Student: The target is a cupin type-2 domain-containing protein from Desulfarculaceae: MPELPLARRIEVVRLPFTSEFATEKRFADTRGEGHLILNGPTVRRAGLFTLEPGAGYRGGHLHHGKSEYIYIAAGRGQAEFFCPATGERLEMELKAGDRLFITPGVAHRFRAQETLTFVELCDRPYEAEDDQTVDFDRE

The starting nanobody, numbered sequentially, is: QVQLQESGGGLVQAGGSLRLSCAASGNTFSNYIMGWYRQAPGKEREFVAAIDDEGEKEYADSVKGRFTISRDNAKNTVYLQMNSLKPEDTAVYYCASPLFGYWGQGTQVTVSS

Folding the sequences together gives this model.
């Protein structure tokens, strides 16, 4: 059962900052500032979070069936990814405007370098059986 | 505590120039969209310019070609260079990151004819 490389199991896009028409973008106008995060996919669960520098990690789990988008609205940090089925690991920088798509079976955790504010959008409701805690420090 | 503090306003003759500065403290704004807004007496506040973390810029039509927004993330500071000033540019100018409700106290710019 060959698996896709971990880098292909995570999609990263950066929302453009523009006044031109786009269904997903960041913009500023007389009324203020707006971020059009996601257009199209069904969302069954949403969350809004902060994570302070020095407060450790959020996440540390994978989902067996759920896919999720993580949108960084503000701040800076790092994401760590780990696929237990293949042993692959990946790290990446997080900054405002980044949107991640994380597929099932990919464990993920985040830490902040500057206070992260982020939105989580999931295609399925919460189910405890779908979550698996993953120890990133063991192999 | 997060604070935005504008400076560089004043009285200038039409056709002149001013440079506004916005110093941020209490947080690093290097990954925020930062903007300038203005409000003339008796009028609603309006957008002037904004800049994202990578330096992409947007301007109101009324100021394009005359005003330039820039940022220096090492100094946690945003600038507005205002050239070819007109009496219609008279307003209080605010530095802001509006998504999160961060606004400065404003600096007065008065352009005499």
């Amino acid at each position: 059962m060959p698996e896709l490389p971990l880098a292909r199991r995570i999609e990263v896009v950066r929302l453009p900052f523009t006044s031109e028409f786009a269904t997903e973008k960041r913009f500023a106008d007389t009324r203020g500032e707006g971020h059009l995060i996601l257009n199209g996919p069904t969302v069954r669960r949403a969350g809004l979070f902060t994570l302070e520098p020095g407060a450790g990690y959020r996440g540390g789990h994978l989902h067996h069936g759920k896919s999720e988008y993580i949108y960084i609205a503000a701040g800076r940090g790092q994401a760590e990814f780990f696929c237990p089925a293949t042993g692959e690991r990946l790290e990446m920088e997080l900054k405002a405007g980044d949107r991640l798509f994380i597929t099932p079976g990919v464990a993920h955790r985040f830490r902040a370098q500057e206070t992260l504010t982020f939105v989580e959008l999931c295609d399925r409701p919460y189910e405890a059986e779908d979550d698996q805690t993953v120890d990133f420090d063991r192999e | 505590q997060v604070q935005l503090q504008e400076s560089g306003g004043g009285l200038v003759q039409a056709g002149g120039s001013l440079r506004l500065s916005c110093a941020a403290s209490g947080n690093t704004f290097s990954n925020y969209i930062m903007g300038w807004y203005r409000q003339a007496p008796g009028k609603e506040r309006e957008f002037v310019a904004a800049i994202d973390d990578e330096g992409e810029k947007e301007y109101a039509d009324s100021v394009k070609g005359r005003f330039t927004i820039s940022r220096d993330n090492a100094k946690n500071t945003v600038y507005l260079q205002m050239n070819s000033l007109k009496p219609e540019d008279t307003a209080v100018y605010y530095c802001a990151s509006p998504l999160f409700g961060y606004w400065g106290q404003g600096t007065q710019v008065t352009v005499s004819s």

Tutor: All structures and binding effects here come from calculation rather than measurement.

Student: What does S30D/D52N/P98L do to the nanobody?

Tutor: Computed binding drops sharply. The design has no reliable placement, so its contacts are unknown. Neutral N52 cannot keep D52's salt bridge to target R26, which may contribute. The starting design remains the incumbent.

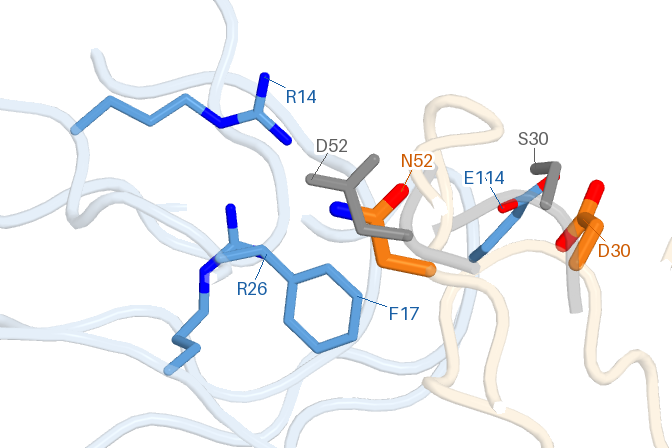
D52N and S30D near target R14, F17, R26 and E114, with old side chains gray, new ones orange and target residues blue. Throughout, dashed lines are the polar contacts of just the one model drawn; the text counts only contacts that most of the models share.

Student: What about E54D/E56D/E58I?

Tutor: It is predicted to strengthen binding and becomes the incumbent. In CDR2, I58 gives up hydrogen bonds to target S19 but adds F27 to its contacts with F17, T18 and S19. A hydrophobic side chain plausibly suits those aromatic rings. D54 keeps the salt bridges to target R14 and K95, and D56 settles against F17, so credit may be shared.

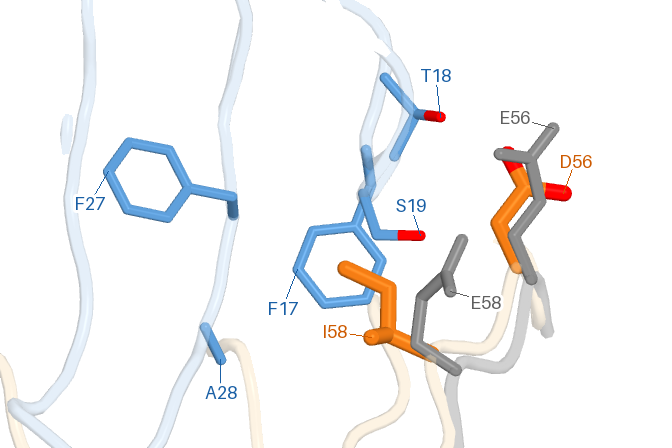
E58I and E56D beside target F17, T18, S19 and F27.

Student: How does N31G/P98T fare?

Tutor: The calculation favors it, and both mutations carry forward. In CDR1, G31 trades asparagine's contacts for a hydrogen bond between its backbone and that of target G75, perhaps because glycine allows a closer approach. In CDR3, T98 hydrogen-bonds to the side chain and backbone of target E33, where proline only packed.

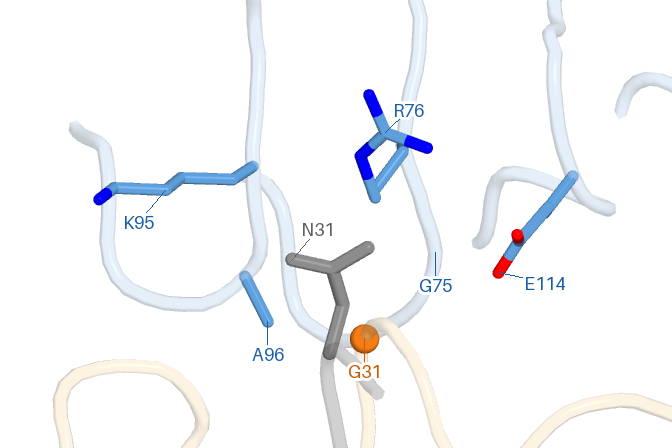
N31G near target G75, R76 and E114.

Student: And L99K/F100P?

Tutor: It scores far below the incumbent, with no dependable bound arrangement. L99 had a backbone hydrogen bond to target E33 and rested against A73, while F100 lay against A74 and T117. Adding a charge and a rigid proline may disrupt this part of CDR3.

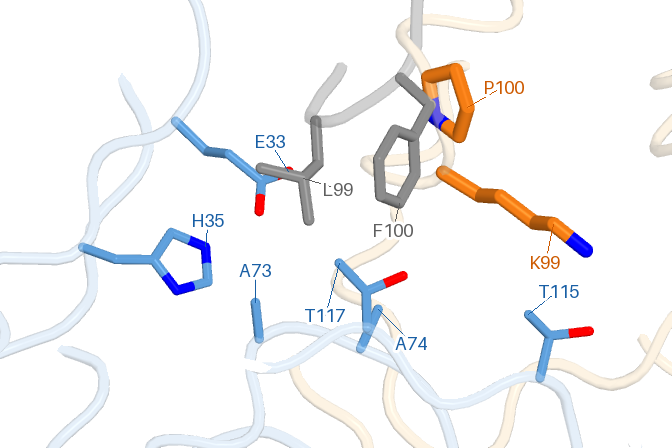
L99K and F100P, overlaid on the earlier design's pose, near target E33, A73, A74 and T117.

Student: What happens with G31L/I58V/F100Q?

Tutor: Computed binding falls a long way. L31 touches target R76 but loses the backbone bond to G75, the shorter V58 no longer reaches F27, and Q100 only grazes A74. This design alone cannot separate those losses.

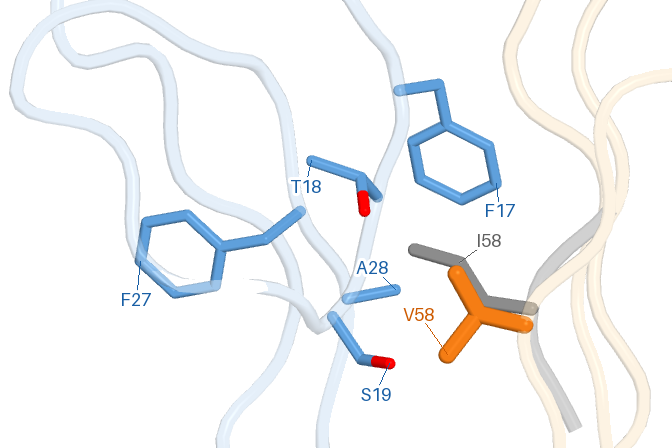
I58V beside target F17, T18, S19 and F27.

Student: Suppose the mutations are K57A/F100Q.

Tutor: That is more likely to bind, by the model, and becomes the incumbent. The contacts don't explain why: position 57 only skims target F17 either way, and Q100 has no lasting contact, although binder Y32 now meets target A74. The phenylalanine seems dispensable, which points to G31L or I58V in the previous design.

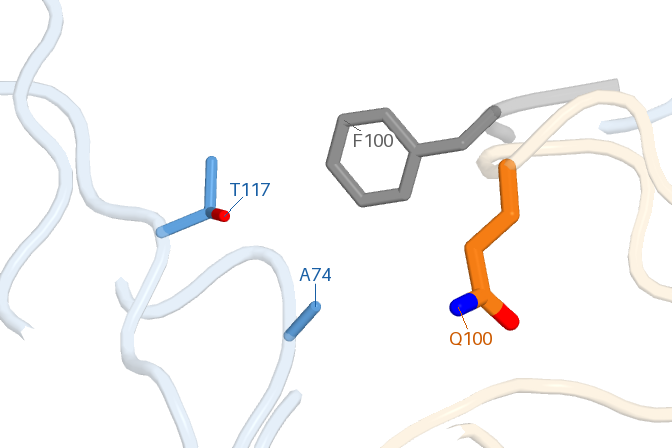
F100Q near target A74 and T117.

Student: How about D54E/D56A?

Tutor: Computed binding is essentially unchanged, so the incumbent stays. E54 bridges to target R14 and K95 just as D54 does, and A56 rests on F17. Either acid seems to serve at 54, and 56 appears not to need one.

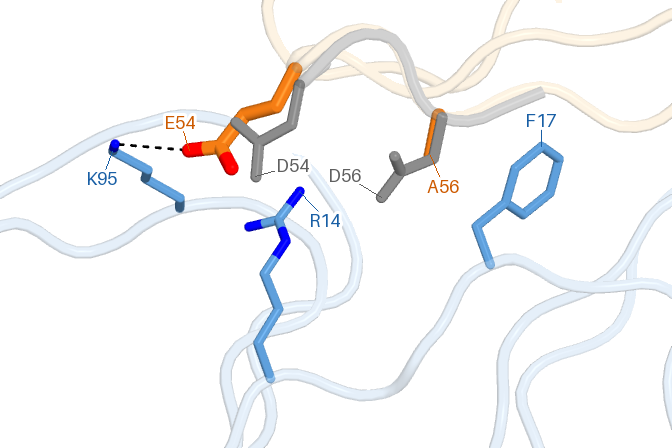
D54E and D56A near target R14, F17 and K95.

Student: What does D56N/T98E give?

Tutor: The calculation disfavors it. N56 gains contact with target F17, but E98 loses threonine's hydrogen bond to target E33, and two neighboring acids may repel. Binder L99 and Y37 also lose their hydrogen bonds to target E33 and D29, respectively.

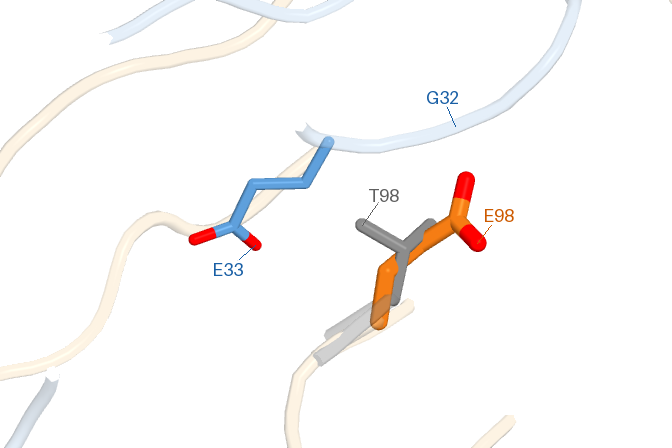
T98E beside target G32 and E33.

Student: And S30E/I58S?

Tutor: It scores below the incumbent. E30 gains a salt bridge to target R76 but sits near the like-charged E114. Of isoleucine's partners, little S58 keeps only F17. Repulsion and lost packing could both outweigh the new bridge.

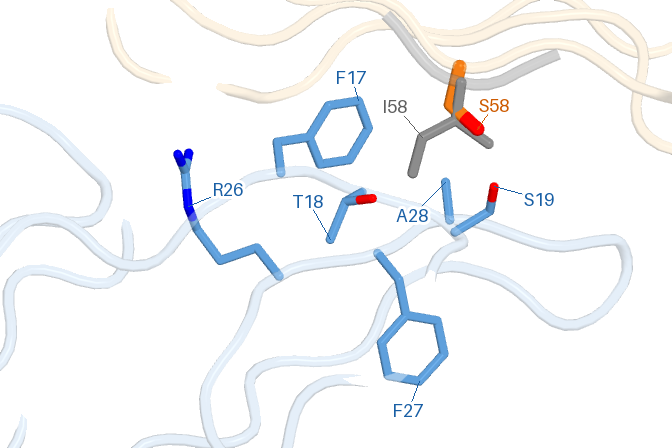
I58S near target F17, T18, S19 and F27.

Student: What is predicted for S30P/G31S/I51M?

Tutor: Computed binding goes down. S31 hydrogen-bonds to target G75 and E114, but glycine's backbone-to-backbone link is gone, and P30 largely withdraws from E114. Position 51 stays peripheral. Extra hydrogen bonds may not make up for a changed loop fit.

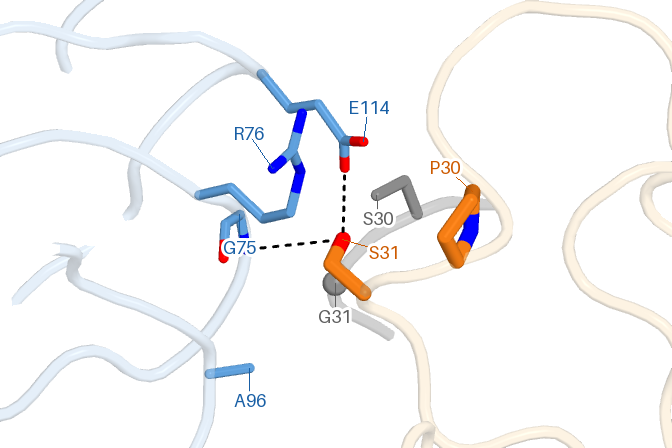
G31S and S30P near target G75, R76 and E114.

Student: Where does A57Y/I58Q land?

Tutor: Below the incumbent in the calculation. Q58 keeps isoleucine's partners and adds hydrogen bonds to the backbone of target T18, S19 and A28, while Y57 hardly meets F17. The contacts don't account for the decline, though stripping water from a polar amide could be costly.

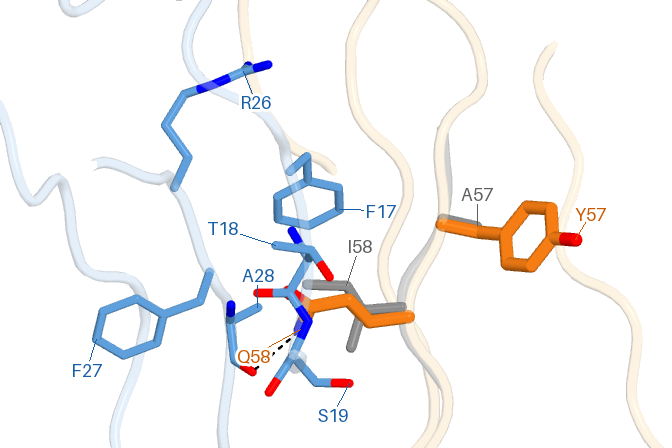
I58Q and A57Y near target F17, T18, S19, F27 and A28.

Student: What about I33P/D54G?

Tutor: It is predicted to weaken binding greatly. G54 forfeits the salt bridges to target R14 and K95. P33 still touches target F17 and E33, but proline may distort the backbone, and binder L99 loses its hold on target E33 and A73.

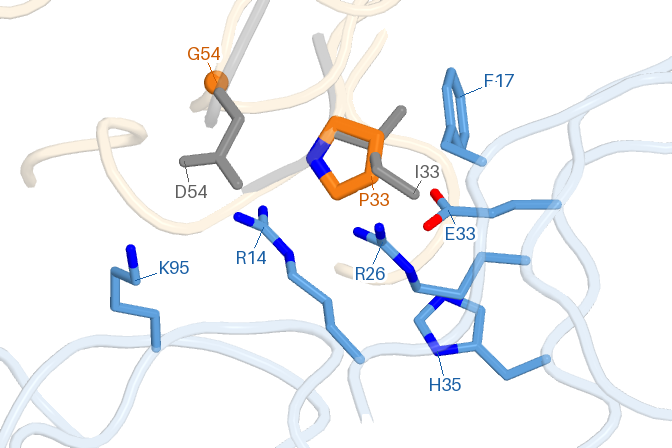
I33P and D54G near target R14, F17, E33 and K95.

Student: How does Y32K/D54E/L99N compare?

Tutor: It scores well below the incumbent. K32 still meets target A74, and E54 keeps its bridge to K95, though not to R14. N99 loses both the backbone bond to target E33 and the contact with A73. Since D54E was tolerated earlier, I suspect the polar replacements beside those nonpolar alanines.

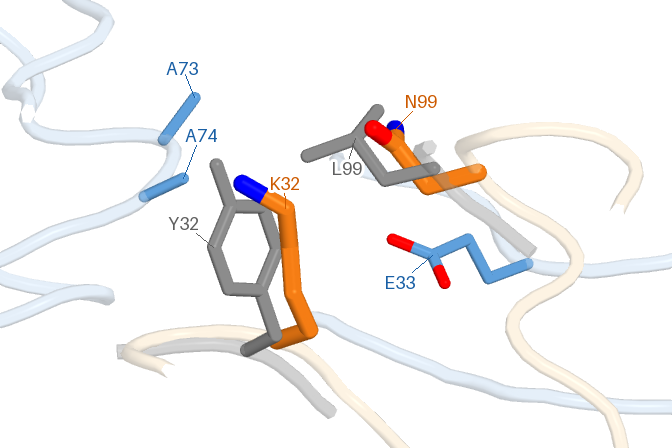
L99N and Y32K near target E33, A73 and A74.

Student: And N27Q/G31K?

Tutor: The model makes it much less likely to bind. Q27 drifts off target E114, while K31 lies against G75 and E114 without the backbone bond. Leucine, serine and lysine at 31 all lose that bond, suggesting that glycine fits best, though none was changed alone.

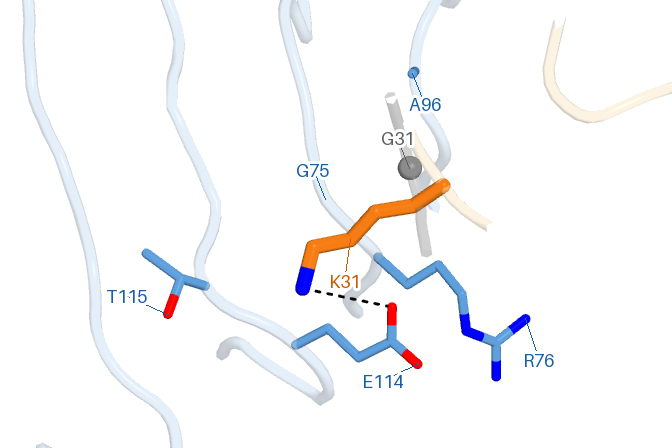
G31K near target G75, R76 and E114.

Student: What comes of S30G/D53V?

Tutor: It scores about level, and the incumbent is kept. G30 loosens its contact with target E114, but binder G31 gains a backbone bond there. D53 was only brushing target R76, and V53 is similarly marginal, so neither original side chain looks essential.

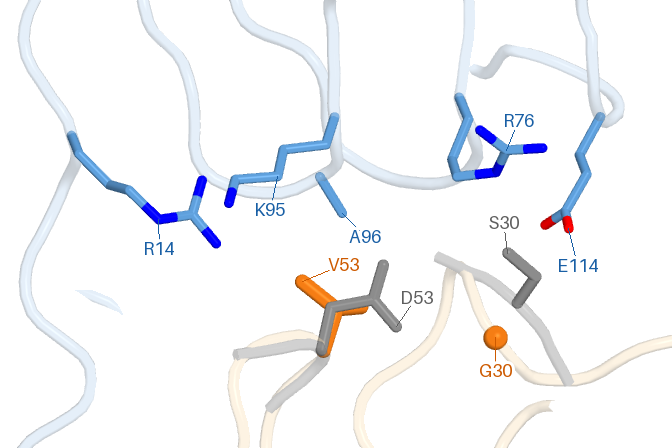
S30G and D53V near target R14, R76, K95 and E114.

Student: What does I51Y/D52M do?

Tutor: Computed binding goes down steeply. Y51 stays at the fringe. M52 touches target F17 and A96 but cannot replace aspartate's salt bridges to R14 and R26, and binder D54 loses its bridge to K95. This basic patch probably needs a complementary charge.

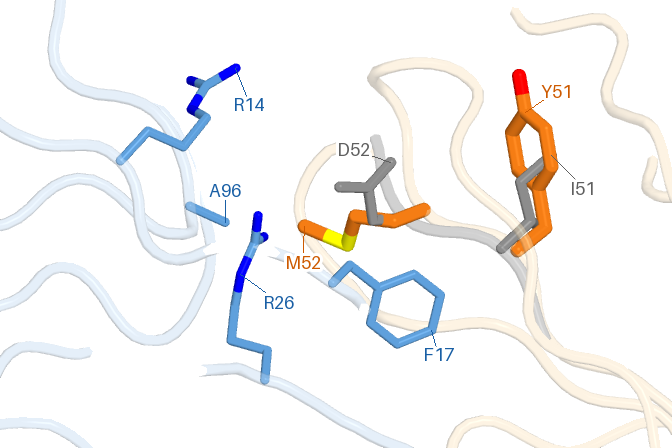
D52M and I51Y near target R14, F17, R26 and A96.

Student: How about I33W/L99R?

Tutor: The calculation strongly disfavors it. W33 adds contact with target A28 and a hydrogen bond to target E33, but R99 makes no sustained contact, and binder G31 loses its bond to G75. The bulky ring may displace its neighbors, or arginine may be unsuited to leucine's spot.

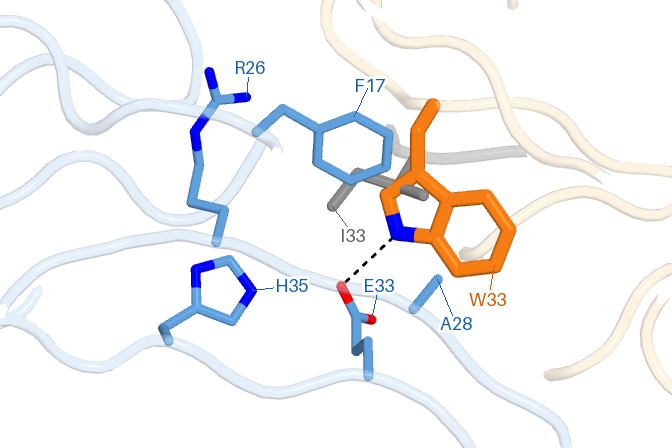
I33W beside target F17, A28 and E33.

Student: And S30A/D52G/L99F?

Tutor: It is predicted to weaken binding. A30 eases away from target E114, G52 loses both arginine bridges, and binder D54 loses K95. F99 keeps the backbone bond to target E33 and spreads across A73, A74 and T117. The lost bridges are the likelier cost, so phenylalanine itself may be acceptable.

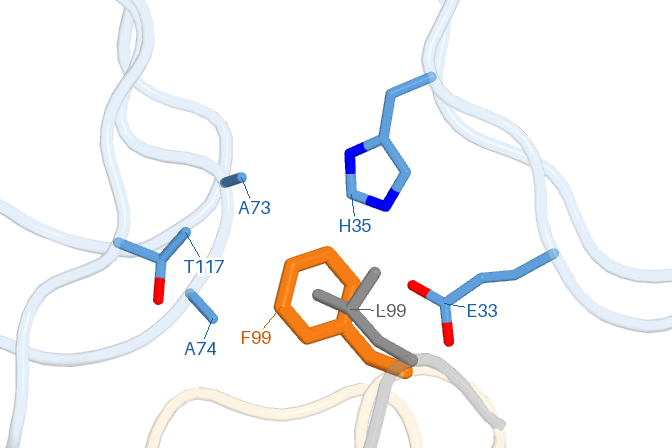
L99F beside target E33, A73, A74 and T117.

Student: Which design is best overall?

Tutor: The one carrying N31G/E54D/E56D/K57A/E58I/P98T/F100Q. It scores far above the start, with moderate confidence in its predicted interface.

Its sequence is: QVQLQESGGGLVQAGGSLRLSCAASGNTFSGYIMGWYRQAPGKEREFVAAIDDDGDAIYADSVKGRFTISRDNAKNTVYLQMNSLKPEDTAVYYCASTLQGYWGQGTQVTVSS

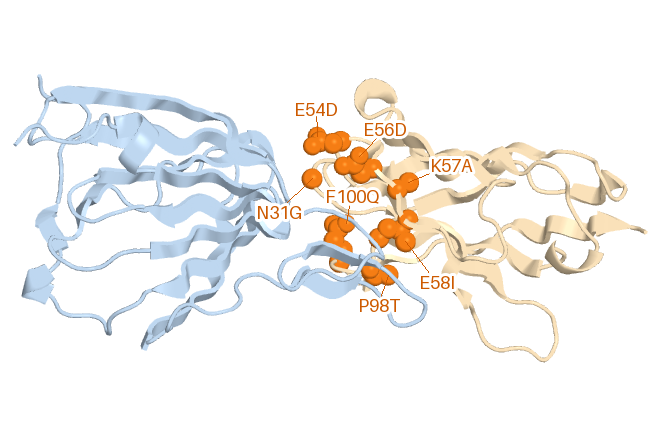
The final complex, target pale blue and binder pale orange, with side chains that differ from the start as orange spheres.

Student: So what does this target want from a binder?

Tutor: The predictions favor acids at binder 52 and 54, facing target R14, R26 and K95, and isoleucine at 58 against F17 and F27. They favor glycine at 31 for the backbone bond to G75, threonine at 98 to hydrogen-bond with target E33, and a hydrophobic residue at 99 beside A73. Binder Y37 and F47, never varied, hold the target's A28 to T30 stretch.

Designs are disfavored when they remove the charge at 52 or 54, add a side chain at 31, replace isoleucine at 33 or 58, or put an acid at 98 or a polar residue at 99. Binder 53, 56 and 100 look more forgiving. Because mutations always came in groups, each preference remains an inference.